Mutating a nanobody against a WGR domain protein

The target is a WGR domain protein from Planctomycetia: MENLIRLAFEAHSIELNRHRHYEITVGRDLFDDWTVAIRYGRVGAGGQAQRWAAKQTADVKRLVSERLRRRLTAKKRIGCPYRLVMLDSAPGLDAAAWLPRELMARFF

The starting nanobody, with residues numbered sequentially along the chain: QVQLVETGGGLVQPGGSLRLSCTASGFTSNISFATWYRQAPGKQRELVAVIFVKTGSTNYTDSVRGRFTISRDNTKNMVYLQMNSLKPEDTAVYYCNVGSSRSWGQGTQVTVSS

Computed backbone of the complex, before any changes:
Amino acid sequence: MENLIRLAFEAHSIELNRHRHYEITVGRDLFDDWTVAIRYGRVGAGGQAQRWAAKQTADVKRLVSERLRRRLTAKKRIGCPYRLVMLDSAPGLDAAAWLPRELMARFF
Amino acid sequence: QVQLVETGGGLVQPGGSLRLSCTASGFTSNISFATWYRQAPGKQRELVAVIFVKTGSTNYTDSVRGRFTISRDNTKNMVYLQMNSLKPEDTAVYYCNVGSSRSWGQGTQVTVSS
């Protein structure tokens, strides 16, 4: 398996004692399917993990966009917004094509 | 294997300016974005600015928007951070990255103090 793009987000509120992380990793598996791995939970804990695989990049991009839109409701749900803390990609990957500019700007 | 060298830091008064530079060597040619991060003592490293190479799009964290400008010289594999109107809270070690989060340079210290 090969990691191609990785996004890490964190949401913090001292007042509410909320310290959450959310990480999305796009990669390829041994069968040349695209993969999405999501890890999330409280900062410093083991948390939860989910994985998907897809044949088409469009399906991966749609999943990534859907999960990012869900993170935008965090302020209402947990009292603090997520912010991007890490952006990483493999050389040669057009990271902008995976990450819509307007949606990503919401996490700065 | 990528080597990153950050330069341009220093001691400056509030309201002053600095221009940081980042040189990447030992590097493959296909950078899709470049970033600047910073880390203040006792704090986690935070993302400051990003530039996407193909579109030229930029984003900045709220605390620096309008004061800092990230840019890239396509001909020299150089990434810059122009920092204007500096504040004491900008004091940190600044790190560049050109797409691989597993390679970090030593960083360059920026200190803003009266």

All structures and binding effects described here are computed, and none has been measured.

1. What happens with S32G+S57D, in the nanobody's CDR1 and CDR2? Prediction: binding is essentially unchanged, so the starting design stays. S32 hydrogen-bonds to the backbone of target L93 and rests against target D94, whereas glycine only grazes L93. At position 57, a hydrogen bond to target R101 becomes a salt bridge. A loss and a gain may cancel here, though neither mutation is tested alone.

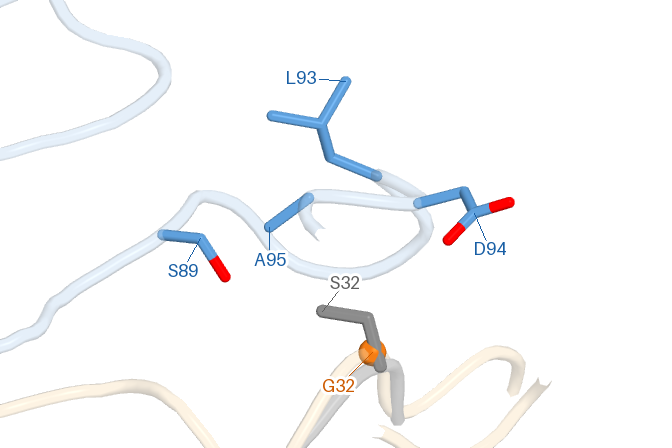
S32G beside target S89, L93, D94 and A95, with the old side chain gray, the new one orange and target residues blue, as in all close-ups. These views use one predicted model apiece and draw its polar contacts as dashes; only those that persist from model to model count as bonds in the text.

2. What does S100F do in CDR3? Prediction: the effect on binding is strongly negative, and the mutation is dropped. The serine only brushes target D88 and S89. With phenylalanine, the nanobody cannot be placed reliably on the target, which suggests that this design does not accommodate the ring.

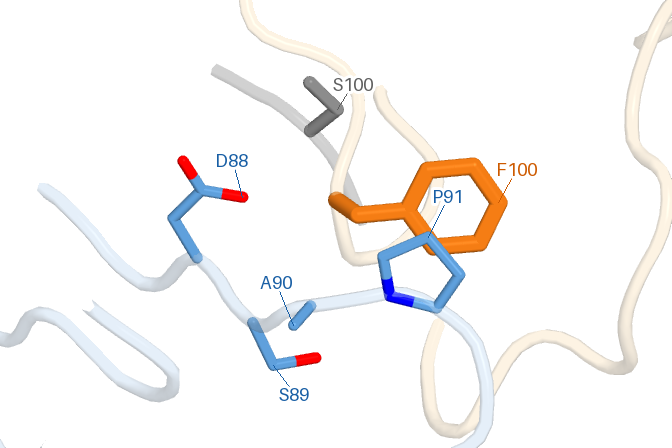
S100F near target D88, S89, A90 and P91.

3. How does F52K fare in CDR2? Prediction: it greatly diminishes binding, and F52 stays. The phenylalanine lies against target L87 and A96, both nonpolar, while the lysine variant has no trustworthy bound arrangement. Replacing a ring with a charge on this hydrophobic patch is a likely cause.

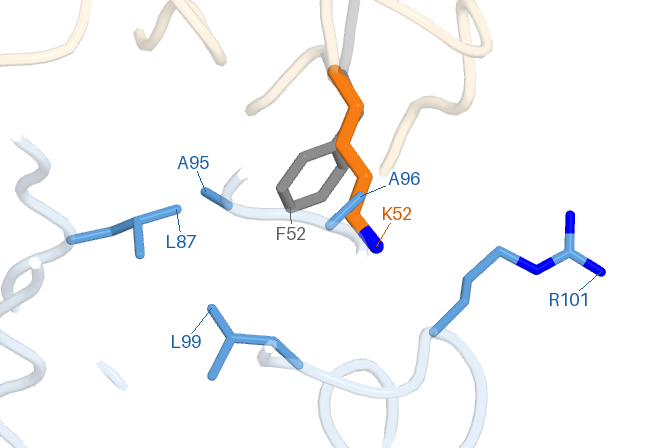
F52K, laid onto the earlier design's pose, with target L87, A95, A96, L99 and R101.

4. What follows from G99E in CDR3? Prediction: binding stays about level, and the mutation is not kept. Glutamate preserves the glycine's backbone-to-backbone hydrogen bond with target S89 and adds a bond to the backbone of target G92. Meanwhile, nanobody N30 loses its contact with G92, so one interaction may simply replace another.

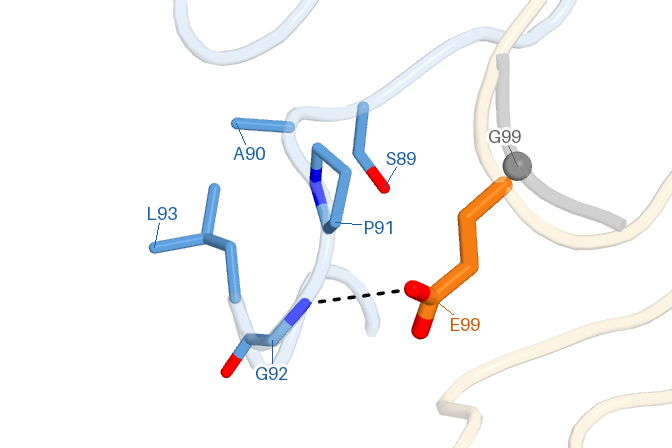
G99E alongside target S89, A90, P91, G92 and L93.

5. What about N30S in CDR1? Prediction: it boosts binding, giving the best design so far. The asparagine sits against target G92, and the shorter serine scarcely reaches it. Reduced contact does not by itself explain a gain, although a smaller side chain might fit more easily beside this target loop.

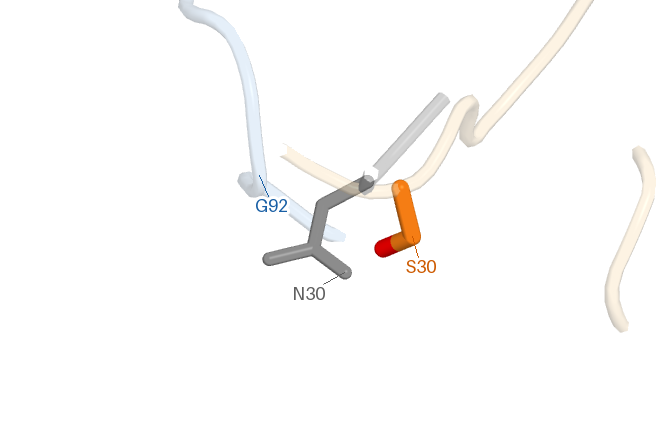
N30S next to target G92.

6. With S30 in place, what does S100F do? Prediction: the effect is again strongly negative, and the N30S design stands. Nanobody S100 makes only glancing contact with target D88, and the phenylalanine variant once more yields no dependable complex. The change at position 30 is evidently not enough to admit the ring.

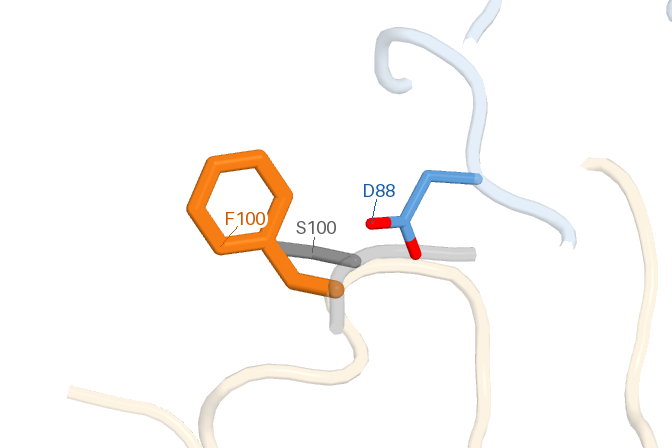
S100F near target D88.

7. Where does F33S+R102T, in CDR1 and CDR3, take the design? Prediction: the effect is positive, and both mutations are carried forward. F33 covers target L87, D88, S89 and A95; the serine instead hydrogen-bonds to S89 through both backbone and side chain. Its neighbors adjust. Nanobody S30 gains a backbone-to-backbone bond with target G92, while S32 bonds to S89 and shifts its packing from target D94 to L93. Removing the ring may let CDR1 settle closer. Position 102 has no lasting target contact before or after, but a contribution from R102T cannot be excluded.

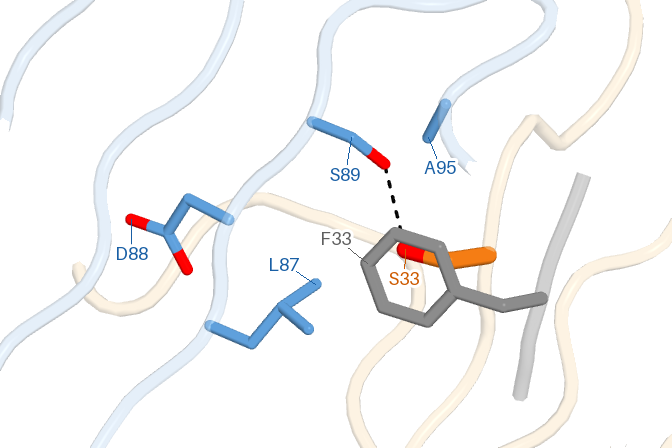
F33S with target L87, D88, S89 and A95.

8. What is the effect of S30N+K54L+S100L, one mutation in each CDR? Prediction: binding is sharply diminished, and all are discarded. Beforehand, S30 shares a backbone hydrogen bond with target G92, K54 leans on target D94, and S100 just skims target D88. Afterward, the complex is too uncertain for its contacts to be read. Undoing step 5 and removing a positive charge beside D94 are both plausible costs, but the blame cannot be divided.

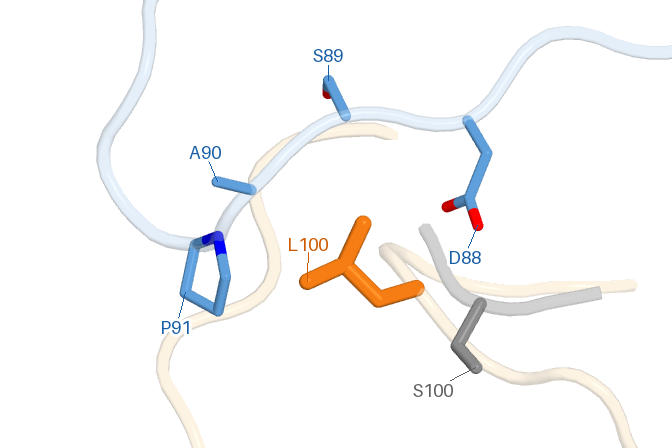
S100L near target D88, S89, A90 and P91.

9. How does the design respond to S57R+S100F, in CDR2 and CDR3? Prediction: the pair boosts binding and becomes the best design so far. S57 hydrogen-bonds to target R101; the longer arginine lies along A96 and R101 and bonds to the backbone of target A96 and L99. Position 100 goes from brushing target D88 to nestling among N3, L4, I5, R6, D88, S89 and A90. In exchange, nanobody G99 loses its backbone bond to target S89, and nanobody S101 its bond to R6 and its backbone bond to D88.

Phenylalanine is strongly unfavorable here in steps 2 and 6, so context matters. F33S may have let the loops rearrange around the ring, but R102T and S57R are also new since then.

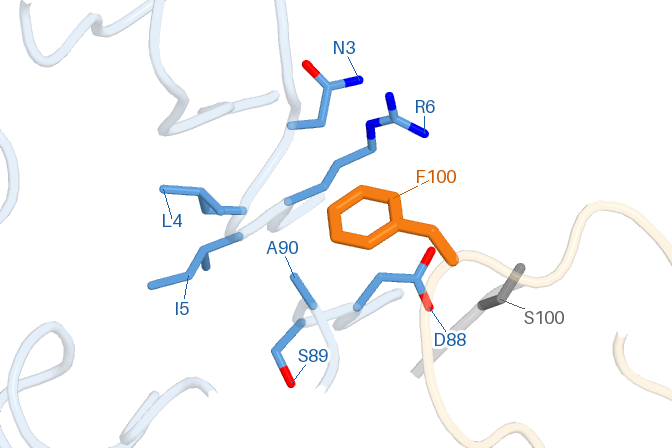
S100F among target N3, L4, I5, R6, D88, S89 and A90.

10. What comes of V50L+R57I, both in CDR2? Prediction: the effect is negative, so neither is kept. Leucine retains the valine's contact with target F108 and also reaches L87. Isoleucine still meets target R101, but its hydrocarbon side chain cannot make the arginine's hydrogen bonds to the backbone of A96 and L99. Nanobody L47 also loses touch with target M86. These losses may outweigh the added packing.

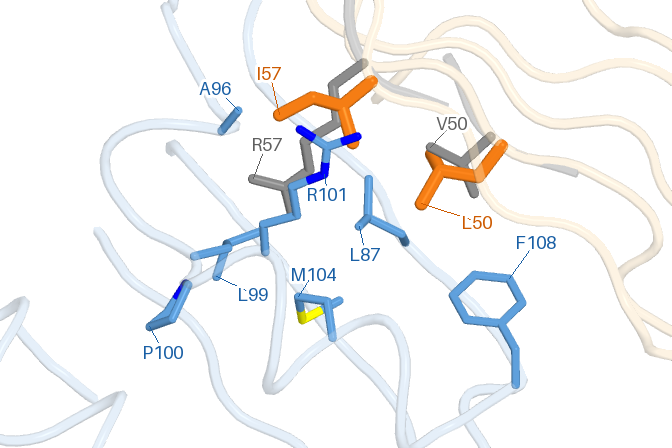
R57I and V50L with target L87, A96, L99, R101 and F108.

11. What does T35V+V53S+T58E do across CDR1 and CDR2? Prediction: it greatly diminishes binding, and the step 9 design stays. Valine fits against target L87, which the threonine hardly reaches. Positions 53 and 58 have no persistent target contact in either form, and nanobody L47 loses its contact with target M86. The contacts do not account for so large a drop; an indirect effect on the shape of CDR2 is possible.

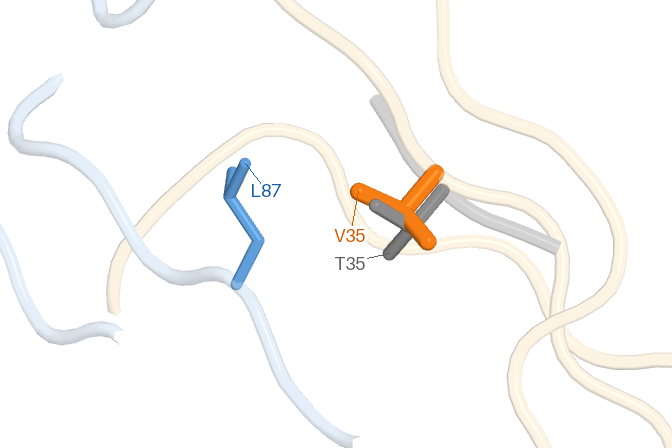
T35V beside target L87.

12. How does A34T play out in CDR1? Prediction: the effect is neutral, and A34 is retained. Neither alanine nor threonine holds a contact with the target. The neighboring S33 loses its backbone hydrogen bond to target S89, apparently at little cost.

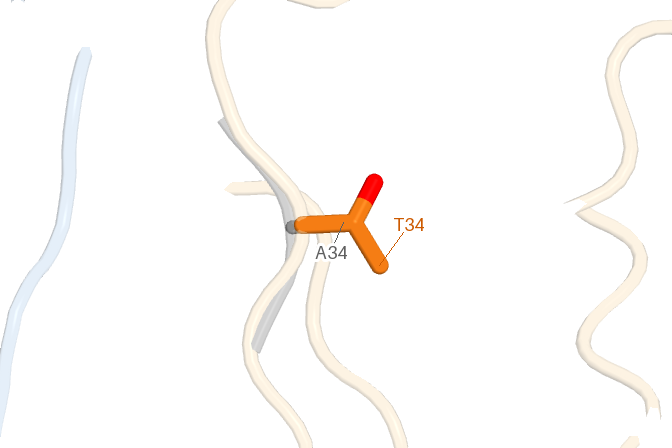
A34T, with no target residue close enough to be drawn.

13. What results from S29G+T35V+S101I, in CDR1 and CDR3? Prediction: the combination boosts binding and is adopted as the best design so far. Glycine gives up most of the contact S29 makes with target P91, and nanobody position 101 has no stable target contact as either serine or isoleucine. V35 again meets target L87, putting a methyl group in place of a hydroxyl near a hydrophobic side chain. That is the clearest local gain, though it is not isolated. It also suggests that the drop in step 11 involves V53S or T58E.

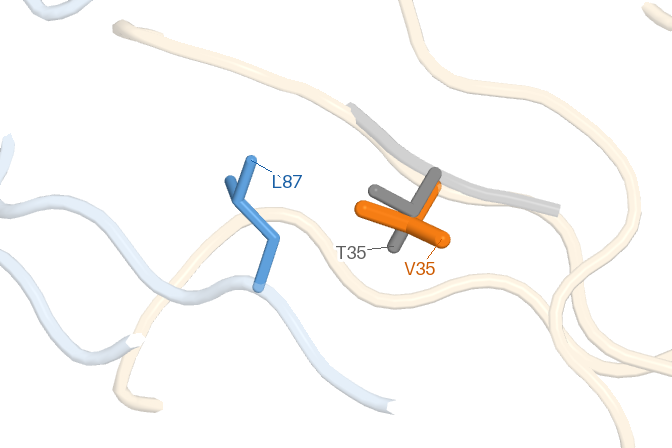
T35V beside target L87.

14. What happens with F52W+T55I in CDR2? Prediction: binding is diminished, and both are set aside. Tryptophan keeps the phenylalanine's contacts with target L87, A95, A96 and L99 and extends to M104. Isoleucine rests on target A96, where threonine only skirts D94 and A96. However, nanobody R57 loses its hydrogen bond to the backbone of target L99. The added bulk may displace the arginine, so more contact need not mean a better fit.

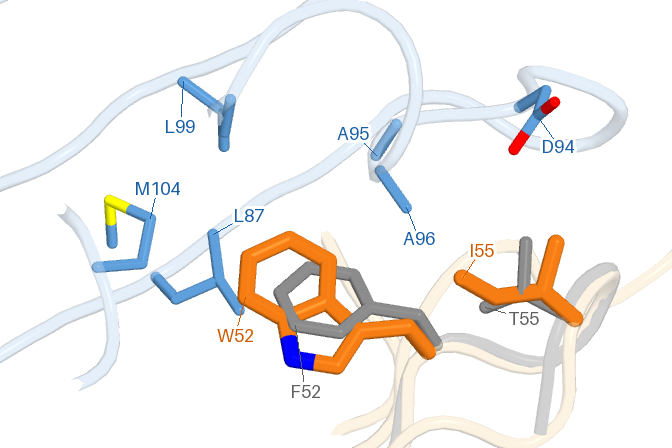
F52W and T55I with target L87, D94, A95, A96, L99 and M104.

15. What is the effect of F27Y+N97W, in CDR1 and CDR3? Prediction: it is negative, and the step 13 design remains. Tyrosine meets target P91 just as phenylalanine does. N97 scarcely contacts target D88, whereas tryptophan presses against M86 and D88 and hydrogen-bonds to the latter. Elsewhere, nanobody S32 gains contact with P91, but L47 loses target V85 and M86, and S30 loses its side-chain bond to the backbone of G92. The large ring may nudge the nanobody away from the target strand.

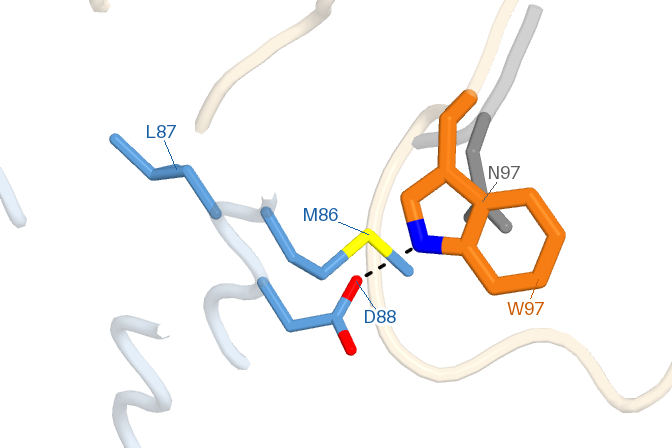
N97W against target M86, L87 and D88.

16. How does T28L+R57K fare, in CDR1 and CDR2? Prediction: the pair diminishes binding and is left behind. T28 lightly brushes target P91, while leucine makes no lasting contact. Lysine keeps a positive charge close to target R101, which is also positive, but lacks the arginine's contact with A96 and hydrogen bond to the backbone of L99. S30 again loses its side-chain bond to target G92. As in step 10, arginine's reach and hydrogen bonding appear to matter, though both steps include a second mutation.

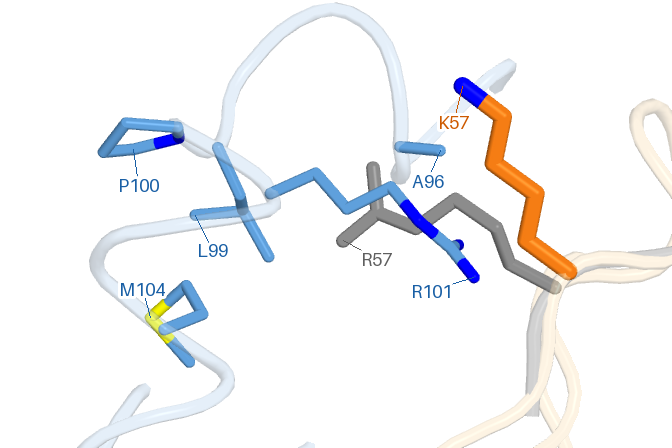
R57K near target A96, L99, P100, R101 and M104.

17. What follows from S30D+I101S, in CDR1 and CDR3? Prediction: the effect is strongly negative, and neither is kept. S30 bonds to the backbone of target G92 through its own backbone and its hydroxyl, while I101 has no regular target contact. The variant has no credible placement on the target. Aspartate is larger, charged and normally unable to donate a side-chain hydrogen bond, so it may suit this spot poorly, but the reversal at position 101 could also contribute.

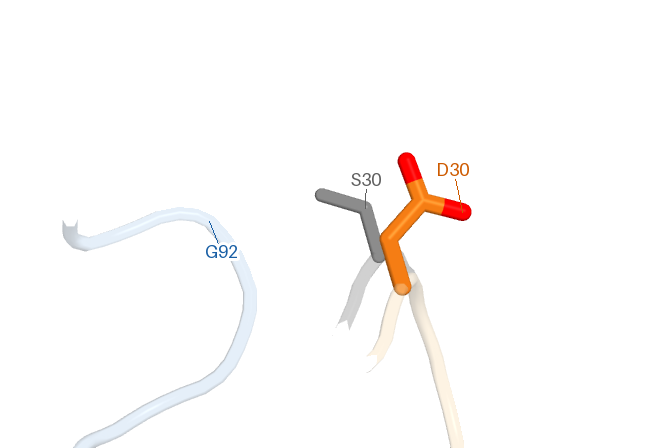
S30D next to target G92.

18. What does R57K+N59D+F100L do, in CDR2 and CDR3? Prediction: it sharply diminishes binding, leaving the best design so far unchanged. Beforehand, R57 engages target A96, L99 and R101, N59 lies against target F108, and F100 sits between the target's N3 to R6 and D88 to A90 stretches. Afterward, the bound arrangement is unreliable. Losing the arginine, putting a charge beside F108 and removing the ring could each contribute.

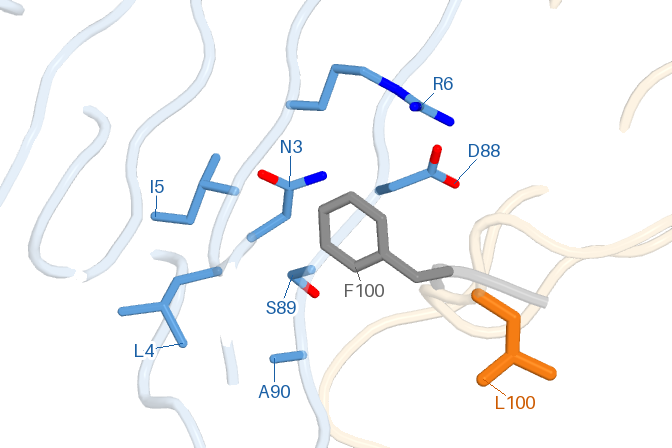
F100L, laid onto the earlier design's pose, with target N3, L4, I5, R6, D88, S89 and A90.

19. What about F27L in CDR1? Prediction: binding hardly changes, and F27 stays. The phenylalanine rests on target P91, which leucine only grazes, and S30 loses its side-chain bond to the backbone of target G92. Neither interaction seems essential, so losing that bond probably does not fully explain steps 15 to 17.

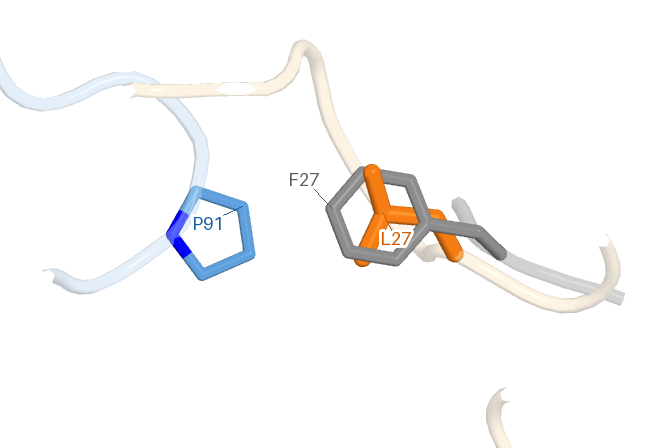
F27L beside target P91.

The best design overall comes from step 13 and carries S29G+N30S+F33S+T35V+S57R+S100F+S101I+R102T. Its modelled interface is confident, and it is predicted to bind far better than the starting nanobody.

Its sequence is: QVQLVETGGGLVQPGGSLRLSCTASGFTGSISSAVWYRQAPGKQRELVAVIFVKTGRTNYTDSVRGRFTISRDNTKNMVYLQMNSLKPEDTAVYYCNVGFITSWGQGTQVTVSS

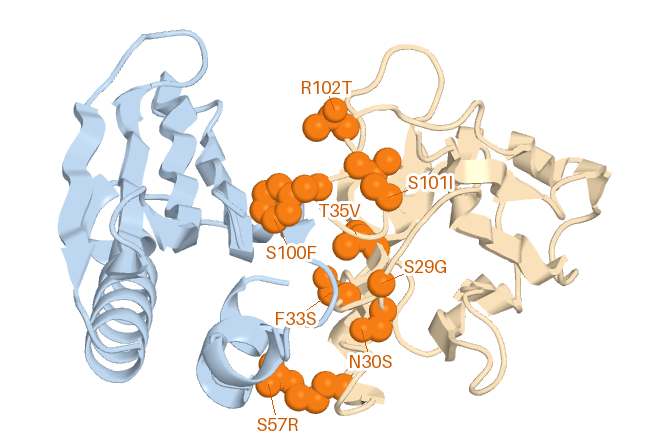
The whole final complex, with the target pale blue, the nanobody pale orange and side chains that differ from the start as orange spheres.

What does this target want from a binder? The predictions favor nonpolar cover for the target's L84 to L87 strand and nearby A95, A96, L99 and F108. Nanobody V35, L47, V50 and F52 supply it, along with framework Y37, which also hydrogen-bonds to the backbone of L87. Along target S89 to L93, they favor small polar side chains, with serines at nanobody positions 30, 32 and 33 forming close hydrogen bonds. In that setting they also favor arginine at 57, reaching the target backbone at L99, together with phenylalanine at 100, lying between target N3 to R6 and D88 to A90. Nanobody K54 and N59 add contacts with target D94 and F108.

The predictions argue against lysine at nanobody position 52, asparagine at 30, and phenylalanine at 100 while the rest of the design is still close to the start. With less certainty, because these mutations come in combinations, they disfavor aspartate at 30, tryptophan at 52 or 97, replacing R57 with lysine or isoleucine, leucine at 100, and V53S+T58E. Added contact tends to be favored only when it suits the surrounding loops.